Side-chain replacements in a nanobody against a Streptacidiphilus PRC-barrel protein

A tryptophan stands out as the only helical residue in a site otherwise built from strands and loops. The site belongs to a PRC-barrel domain-containing protein from Streptacidiphilus, and the binder is a nanobody. All structures and binding effects described here are computed, and none is measured.

Target sequence: MSHRLWSYPSDSAVVAGEDVTGYRVEAADGPVGHVEAVLDRDERRCLIVDTGTWILGRRVVVPAGTVARVDCAAKAVHVALTRDQIKGAPAFERDDDFWTTLGRYYGAFPGFGPML

Starting nanobody: EVQLVESGGGTVQPGGSLRLSCEVSGTDFDKVSNGWDRQAPGKQRELVATISRFGFPGYADSVKGRFAISRDKDKNTVYLEMNNLKPEDTAVYYCDVREFDDDSVGFLRSWGQGTQVTVSS

A model of the two together, with the target as the first chain:
Amino acid sequence: MSHRLWSYPSDSAVVAGEDVTGYRVEAADGPVGHVEAVLDRDERRCLIVDTGTWILGRRVVVPAGTVARVDCAAKAVHVALTRDQIKGAPAFERDDDFWTTLGRYYGAFPGFGPML
Amino acid sequence: EVQLVESGGGTVQPGGSLRLSCEVSGTDFDKVSNGWDRQAPGKQRELVATISRFGFPGYADSVKGRFAISRDKDKNTVYLEMNNLKPEDTAVYYCDVREFDDDSVGFLRSWGQGTQVTVSS
Repeated sequence: MSHRLWSYPSDSAVVAGEDVTGYRVEAADGPVGHVEAVLDRDERRCLIVDTGTWILGRRVVVPAGTVARVDCAAKAVHVALTRDQIKGAPAFERDDDFWTTLGRYYGAFPGFGPML
Repeated sequence: EVQLVESGGGTVQPGGSLRLSCEVSGTDFDKVSNGWDRQAPGKQRELVATISRFGFPGYADSVKGRFAISRDKDKNTVYLEMNNLKPEDTAVYYCDVREFDDDSVGFLRSWGQGTQVTVSS
């Protein structure tokens, strides 16, 4: 598993201790939802995002390495992904196959990396 | 041991309104998100409304503009206001709770027993 996918950029507000729960999440091409939880465990650092009406009832996992910047004044997390890339990701499930599949999915994107 | 008690169901005429309530206990209400599902006879359960622990709602297309979900954390209660009810809204309505469990790295869902809503003349 790539550390870059599951690690925030070193200059991000999350590394500096900012609690981003409740922040809105913005993809490159529009809104995604709001941060429901921040996971930082077992070499997996990511945001769990509630998508609201967009994909009713679905949570999406946004790997830490895809976070481009955190705007604390606007309470927004900007991610270096499109809405289609996020919608196409495996649906969140509680099993080991999910995390491996998700890592392969995001790790296959050209230009992936810490962007802040 | 999350407990969910739905109430407020009943029989109404088309165009009528009902307000469903769901009292939540056995968990920290500030750490959970909520929803309402419904199941009509012979049909699959469907999610109709959600609300995050931060108050951000979501709706299925079939109920947008007619239903409103809300939370009252002082009463540990979730509401579903249903307006302009139609016969196709007839179903058992279930309150649900979702909580993220850090230990198992996943979401735990709990449901209530349901409350019947019947829309008929």

Numbering is sequential along each chain, with no antibody scheme. Replacements are always in the binder, and each mutant is made from and compared with the reference, the best design so far.

At the start, Ser33 in the binder's CDR1 hydrogen-bonds to the target's Glu36 and Arg59. CDR2 lays Phe54 on the target's Thr21 and Gly22, and Phe56 on its His34. CDR3 reaches the target's Leu39, Arg41, Phe92, Arg94 and the tryptophan, Trp99.

Ser33Asn + Pro57Val + Gly58Ile + Asp102Thr is predicted to impair binding severely. The mutant cannot be placed reliably on the target, so its contacts are unknown. In the reference, Pro57 and Gly58 of CDR2 graze the target's Thr53, and the glycine also lies near its Gly52 and Leu56. A branched side chain may not fit there, though disturbing the hydrogen bonds of Ser33 could also be responsible.

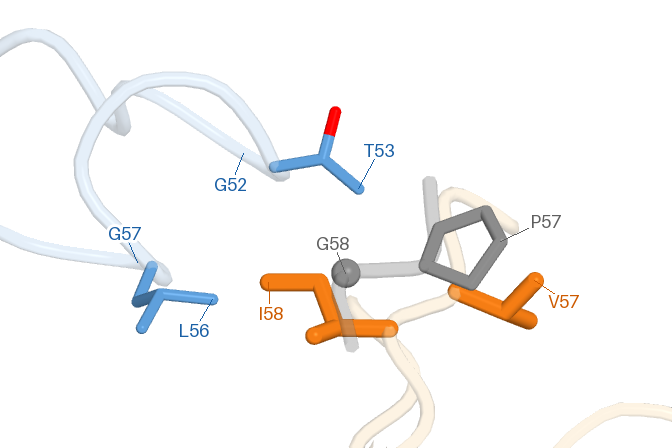
Gly58Ile and Pro57Val beside the target's Gly52, Thr53, Leu56 and Gly57, with old side chains gray, new ones orange and target residues blue. The close-ups each come from a single predicted structure, whose polar contacts are dashed; the text counts only contacts that most of the models share.

According to the structural model, Ser33Val + Gly58Thr + Tyr59Leu + Ser104Glu greatly decreases binding to the target. No dependable complex emerges. Valine lacks the hydroxyl that Ser33 offers the target's Glu36 and Arg59, and position 58 again gains bulk. Tyr59 bonds to the target's Thr53 through its backbone, which leucine could in principle still do.

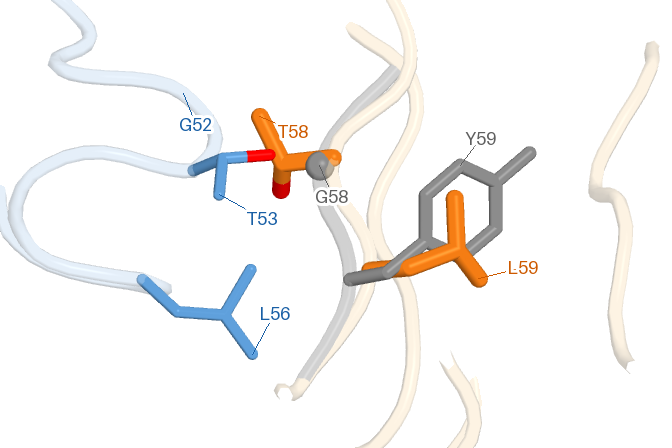
Gly58Thr and Tyr59Leu laid onto the reference pose near the target's Gly52, Thr53 and Leu56.

Under Phe54Tyr + Gly58Leu + Asp102Lys + Leu108Ile, the predicted affinity moves sharply downward. The binder's position is again uncertain, this time with Ser33 intact. Leucine may crowd the space around Gly58, and lysine introduces a positive charge where the backbone of Asp102 bonds to the target's Arg41.

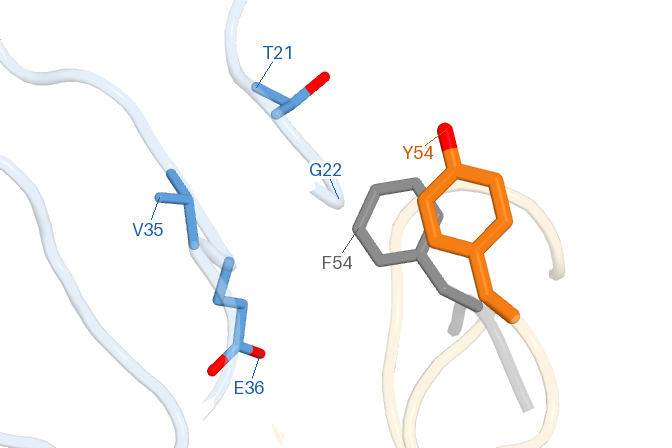
Phe54Tyr laid onto the reference pose near the target's Thr21, Gly22, Val35 and Glu36.

Asp102Val + Asp103Glu + Ser104Thr + Phe107Tyr, all in CDR3, is predicted to improve binding. Tyr107 still rests against the target's Arg59 and Phe92 and adds hydrogen bonds to its Glu36 and Arg59, suggesting that a ring with a hydroxyl suits this partly charged surface. The backbone bond to the target's Arg41 passes from position 102 to Glu103, while Thr104 gives up the serine's bond to the target's Arg94. The binder's Phe100 gains contact with the target's Phe92, and framework Lys64 with its Thr53. No single replacement can be credited, and all four enter the reference.

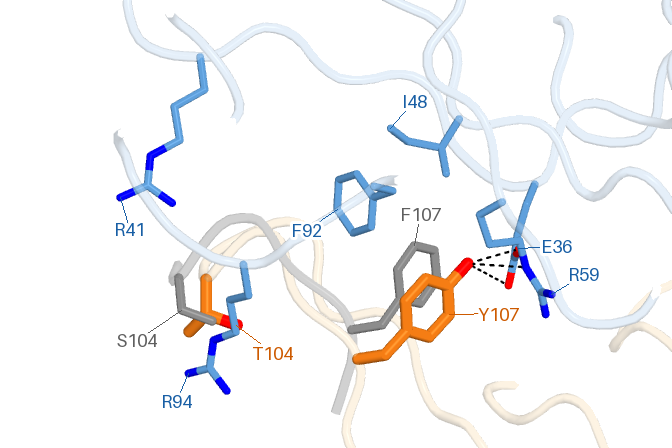
Phe107Tyr and Ser104Thr with the target's Glu36, Arg41, Ile48, Arg59, Phe92 and Arg94.

According to the structural model, Arg98Tyr + Arg109Asp increases binding to the target. Arg98 bonded to the backbone of the target's Gly57 but held a positive charge close to its Arg59. Neutral Tyr98 only brushes that arginine, and Asp109 forms a salt bridge with it where Arg109 had no lasting contact. Exchanging repulsion for attraction plausibly explains the gain. The binder's Arg53 also acquires a salt bridge to the target's Glu36, and Thr104 a backbone bond to its Arg94. Tyr107 trades its bond to the target's Glu36 for packing on Ile48, and Ser33 lets go of the target's Arg59. This mutant becomes the reference.

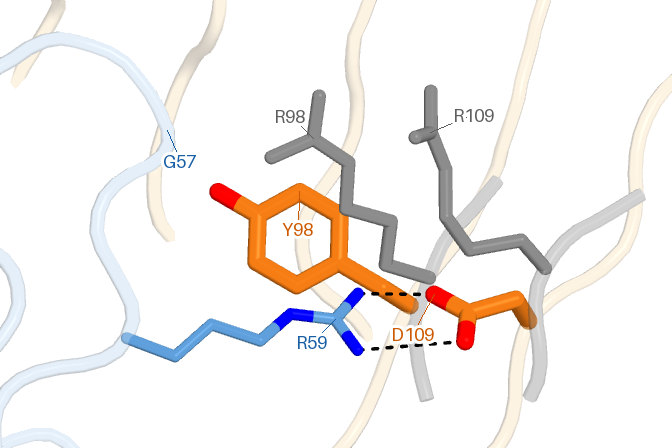
Arg98Tyr and Arg109Asp near the target's Gly57 and Arg59.

Under Phe100Leu + Val102Phe, the computed affinity falls steeply. Phe100 sits against the target's Ala37, Ile48 and Phe92, whereas Leu100 meets its charged Glu36 instead. The new ring at 102 makes only glancing contacts, and the binder's Val105 leaves the target's Leu39. The hydrophobic patch appears to need the ring at 100, and one at 102 does not compensate.

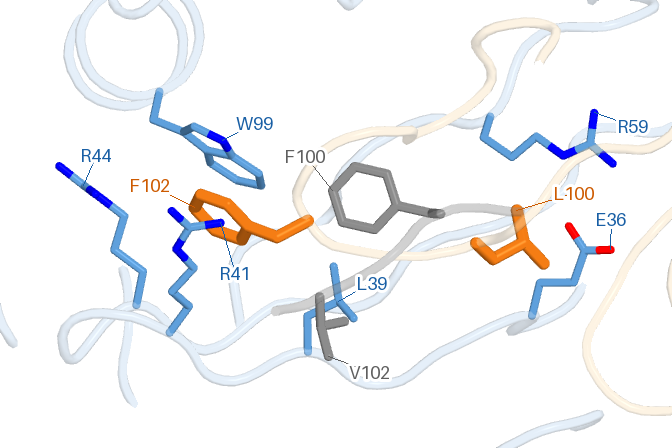
Phe100Leu and Val102Phe, with the old binder laid onto the new pose, near the target's Glu36, Leu39, Arg41 and Arg59.

Phe56Tyr + Val102Glu + Tyr107Ile + Asp109Arg is expected to weaken binding a great deal. Restoring arginine at 109 removes the salt bridge to the target's Arg59, and Ile107 loses the tyrosine's contact with the target's Ile48 and backbone bond to its Arg94. These losses seem to outweigh new hydrogen bonds from Tyr56 to the target's Gly22 backbone and from the Glu102 backbone to its Arg41.

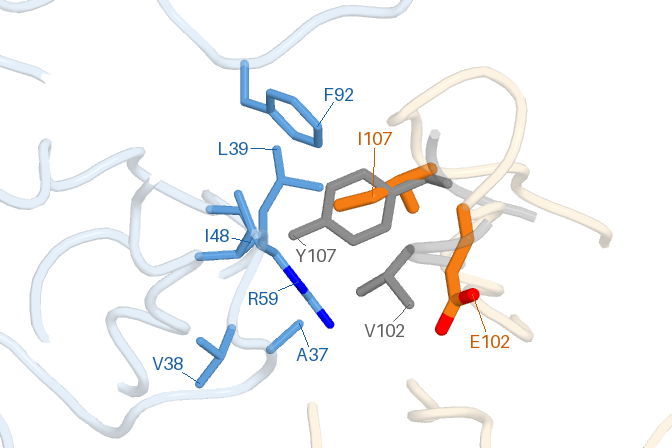
Tyr107Ile and Val102Glu with the target's Ala37, Val38, Leu39, Ile48, Arg59 and Phe92.

According to the structural model, Ser33His + Arg53Tyr strongly reduces binding. Both original residues hold the target's Glu36: the serine by a hydrogen bond, and the arginine by a salt bridge and a bond to its backbone. The mutant has no credible placement, perhaps because two rings reproduce neither the serine's compactness nor the arginine's charge.

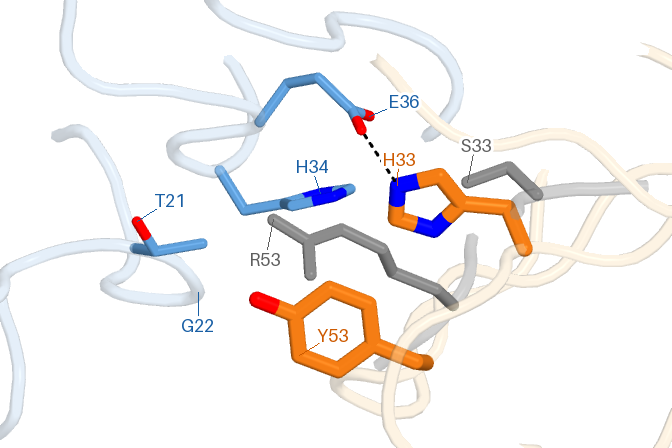
Ser33His and Arg53Tyr near the target's Thr21, Gly22, His34 and Glu36.

Under Phe54Leu + Leu108Val, the predicted affinity moves downward. Leu54 merely skims the target's Thr21 and Gly22, and Val108 loses a marginal contact with its Arg94. Glycine leaves the backbone exposed, which a flat ring probably covers better than leucine does. The salt bridge from the binder's Arg53 also disappears.

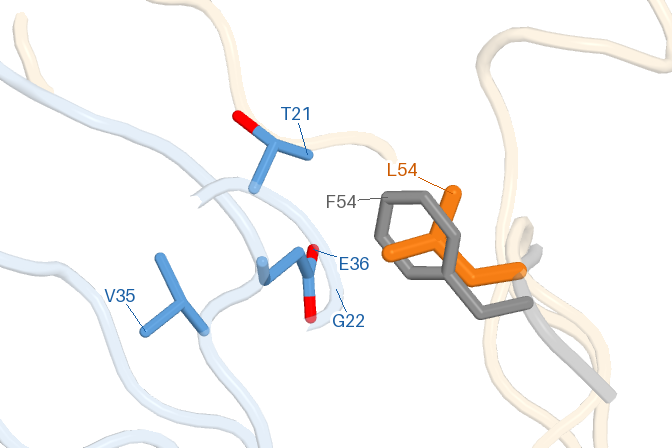
Phe54Leu beside the target's Thr21, Gly22, Val35 and Glu36.

Val102Pro + Val105Phe is predicted to impair binding greatly. Phe105 keeps the valine's contacts with the target's Leu39, Arg41 and Trp99 and adds Phe92, while Pro102 remains peripheral, so the local contacts do not explain the result. Bulk or proline's rigidity may shift CDR3, since Thr104 loses its bond to the target's Arg94 and Tyr107 leaves its Ile48.

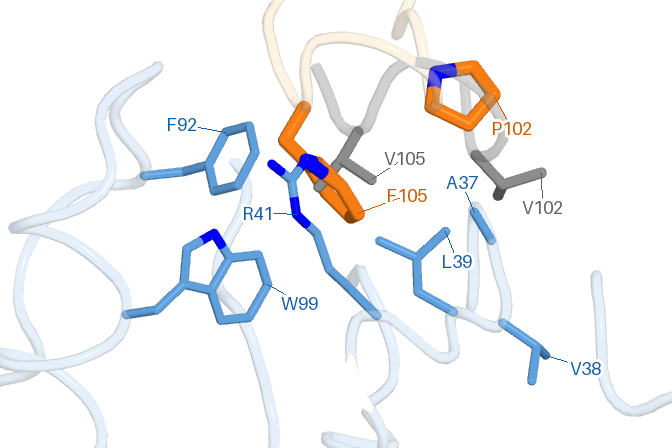
Val105Phe and Val102Pro with the target's Leu39, Arg41, Phe92 and Trp99.

According to the structural model, Ser52Gly + Gly106Val decreases binding substantially. Gly52 in CDR2 gives up the serine's light contact with the target's Glu36. Val106 presses against the target's Arg94, which the glycine only approached, and the backbone bond from Thr104 to that arginine is lost. A side chain at 106 may displace the loop, although extra flexibility at 52 could contribute.

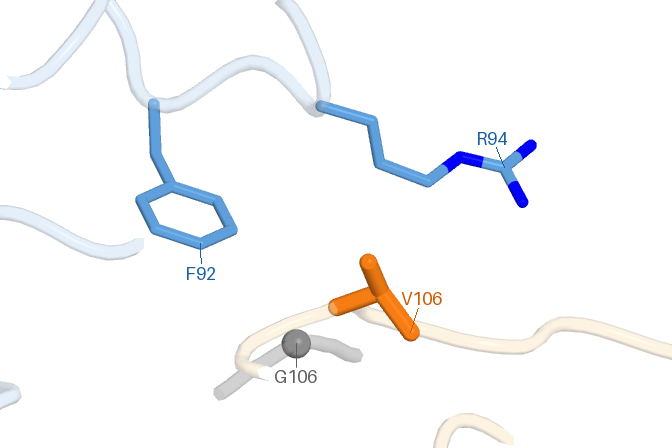
Gly106Val next to the target's Phe92 and Arg94.

Under Phe54Tyr + Thr104Asn, the modelled affinity drops sharply. Tyr54 retains the ring's packing and adds a hydrogen bond to the target's Thr21, but neighboring Arg53 loses both its salt bridge and its backbone bond to the target's Glu36. Asn104 also fails to keep the backbone bond to the target's Arg94. The added hydrogen bond apparently cannot repay these losses.

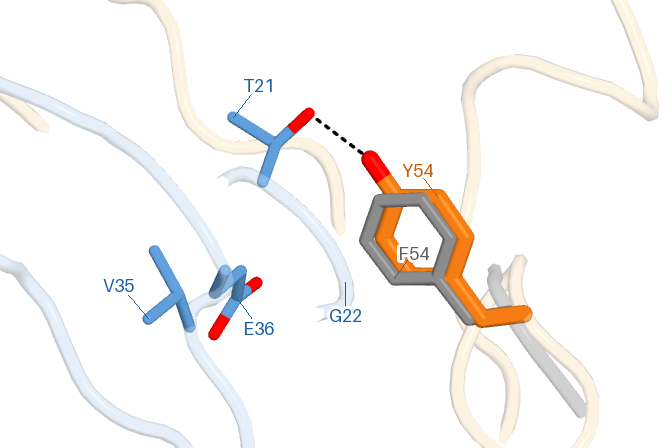
Phe54Tyr beside the target's Thr21, Gly22, Val35 and Glu36.

Phe54His + Gly58Thr + Glu103Tyr + Gly106Glu is expected to cause a large loss of binding. The complex is too uncertain to interpret. Two glycines close to the target acquire side chains, a more polar ring replaces Phe54, and tyrosine cannot supply the salt bridge that Glu103 makes with the target's Arg41 in the reference.

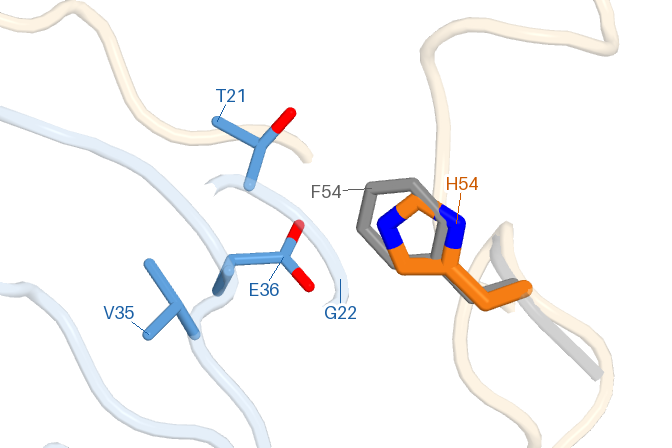
Phe54His laid onto the reference pose near the target's Thr21, Gly22, Val35 and Glu36.

According to the structural model, Phe56Tyr + Thr104Ser decreases binding. Tyr56 stays on the target's His34 and bonds to its Gly22 backbone, while Ser104 loses the backbone bond to the target's Arg94. Threonine's branch may help shape the loop, but burying a hydroxyl at 56 could also carry a cost.

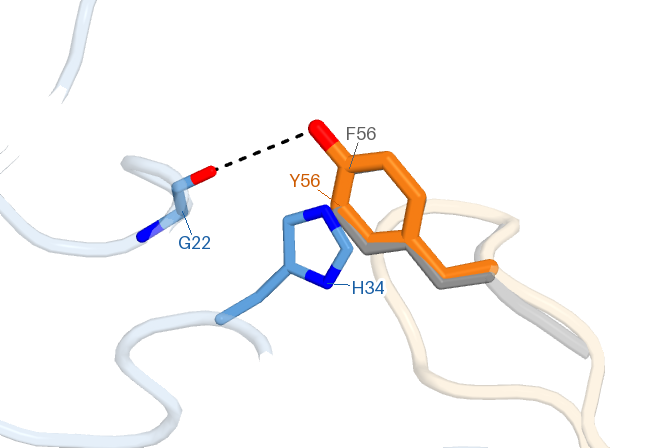
Phe56Tyr with the target's Gly22 and His34.

Under Pro57Thr + Tyr59Gly + Glu103Arg + Gly106Leu, the expected affinity moves far downward. Arg103 places a like charge by the target's Arg41, forfeiting the glutamate's salt bridge and backbone bond. Gly59 loses the backbone bond to the target's Thr53, possibly because CDR2 loosens, while Thr57 touches as lightly as the proline. Leu106 leans on the target's Arg94, and Asp109 separates from its Arg59.

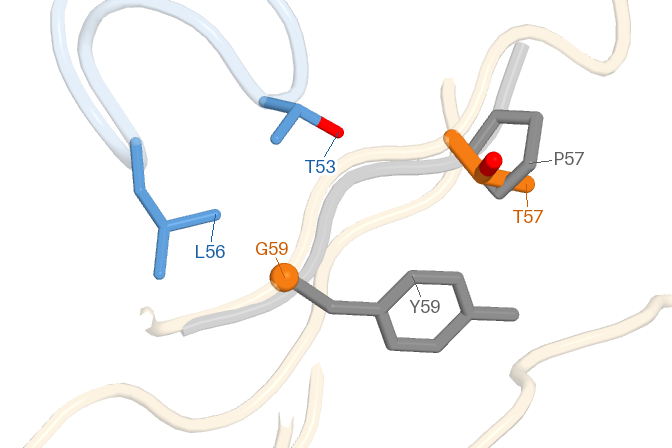
Tyr59Gly and Pro57Thr near the target's Thr53 and Leu56.

Ser52Tyr + Arg53Tyr + Phe56Tyr + Gly58Met is predicted to impair binding severely. No trustworthy arrangement is found. CDR2 loses the charge that pairs with the target's Glu36 and gains bulk at two small residues close to the target's surface. Tyr56 is an unlikely sole cause, since other mutants carrying it still dock.

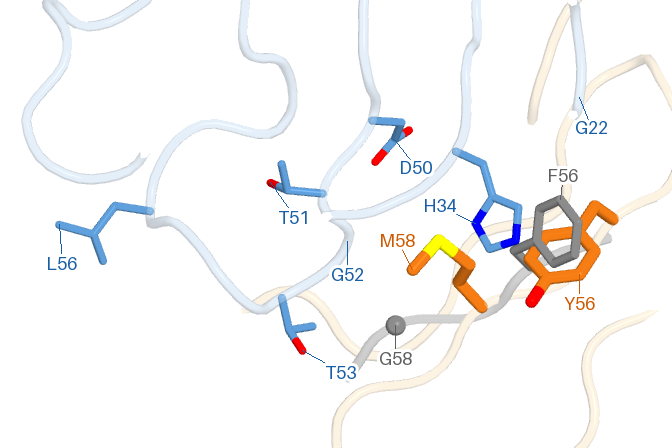
Phe56Tyr and Gly58Met near the target's Gly22, His34, Gly52, Thr53 and Leu56.

According to the structural model, Ser33Thr + Thr50Gly + Arg53Lys + Thr104Val greatly decreases binding. The binding mode is unresolved even though threonine keeps a hydroxyl and lysine a positive charge, so the target's Glu36 may demand exact geometry. Gly50, however, also removes a side chain that rests on the target's Leu56, and Val104 removes a hydroxyl near its Arg94.

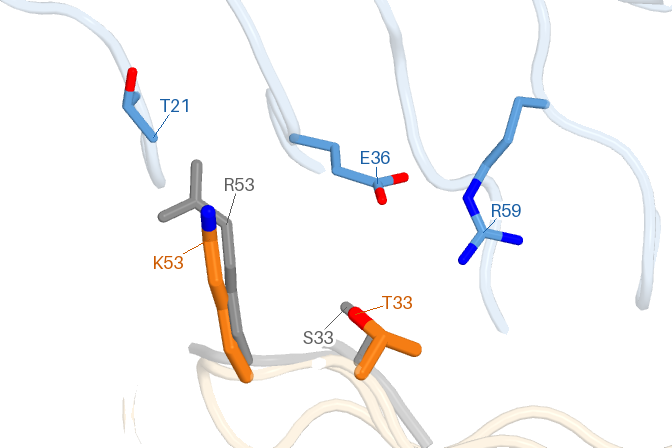
Arg53Lys and Ser33Thr near the target's Thr21, Glu36 and Arg59.

Under Phe56Tyr + Tyr107Phe, the predicted affinity declines. Tyr56 remains on the target's His34 with no added hydrogen bond. Phe107 keeps the target's Arg59 and Phe92 but loses its Ile48 and the backbone bond to its Arg94, and the salt bridges of the binder's Arg53 and Asp109 vanish. The hydroxyl at 107 may help seat CDR3, though its effect is not isolated.

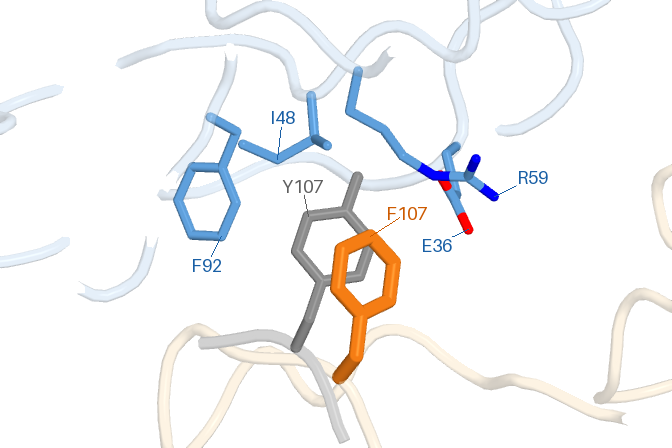
Tyr107Phe with the target's Glu36, Ile48, Arg59 and Phe92.

Phe54Leu + Tyr98Leu is expected to impair binding. Leu54 packs against the target's Thr21 but no longer its Gly22, again suggesting poorer coverage than a ring gives. Leu98, like the tyrosine, scarcely reaches the target's Arg59. The salt bridge of Arg53 and the backbone bond of Thr104 are lost, as in many other mutants, so these losses may not be specific to either replacement.

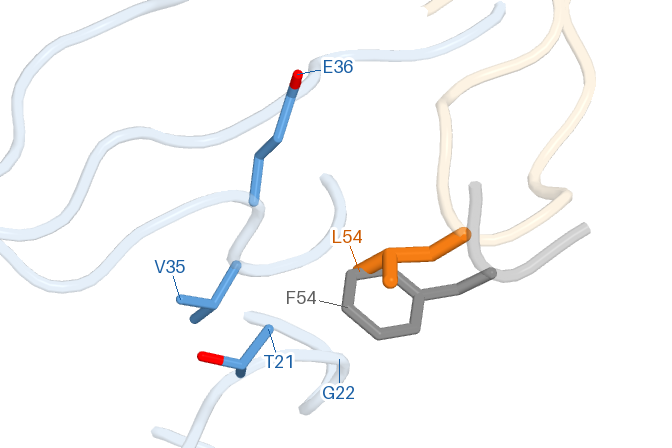
Phe54Leu against the target's Thr21, Gly22, Val35 and Glu36.

The best design overall carries Arg98Tyr + Asp102Val + Asp103Glu + Ser104Thr + Phe107Tyr + Arg109Asp, all in CDR3. Its interface is modelled with confidence, and it is predicted to bind far better than the starting nanobody.

Final nanobody: EVQLVESGGGTVQPGGSLRLSCEVSGTDFDKVSNGWDRQAPGKQRELVATISRFGFPGYADSVKGRFAISRDKDKNTVYLEMNNLKPEDTAVYYCDVYEFDVETVGYLDSWGQGTQVTVSS

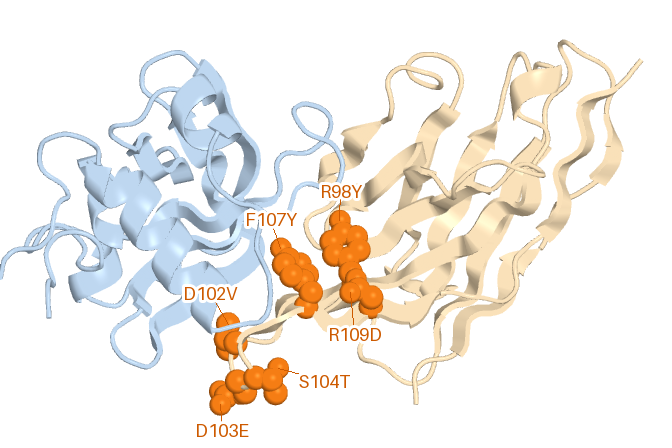
The final complex, with the target pale blue, the binder pale orange and side chains that differ from the start as orange spheres.

Because every mutant combines replacements, preferences at single positions remain inferences. The predictions favor complementary charge: Glu103 against the target's Arg41, Asp109 and a neutral residue at 98 near its Arg59, and Arg53 with a small Ser33 hydroxyl at its Glu36. They favor rings on the hydrophobic patch around the target's Ile48 and Phe92, supplied by Phe100 and Tyr107, with a compact Val105 against its Leu39 and Trp99 and Thr104 beside its Arg94. In CDR2 they favor Phe54 over the target's Thr21 and Gly22, Phe56 on its His34 and Tyr59 by its Thr53, while Leu47 and Thr50 cover its Leu56.

The predictions disfavor positive charge near the target's arginines, aliphatic substitutes for the contacting rings, added hydroxyls at 54 and 56, and side chains at the binder's Gly58 and Gly106. Ser33 and Gly58 call for particular caution, since every mutant that alters either one lacks a reliable modelled complex.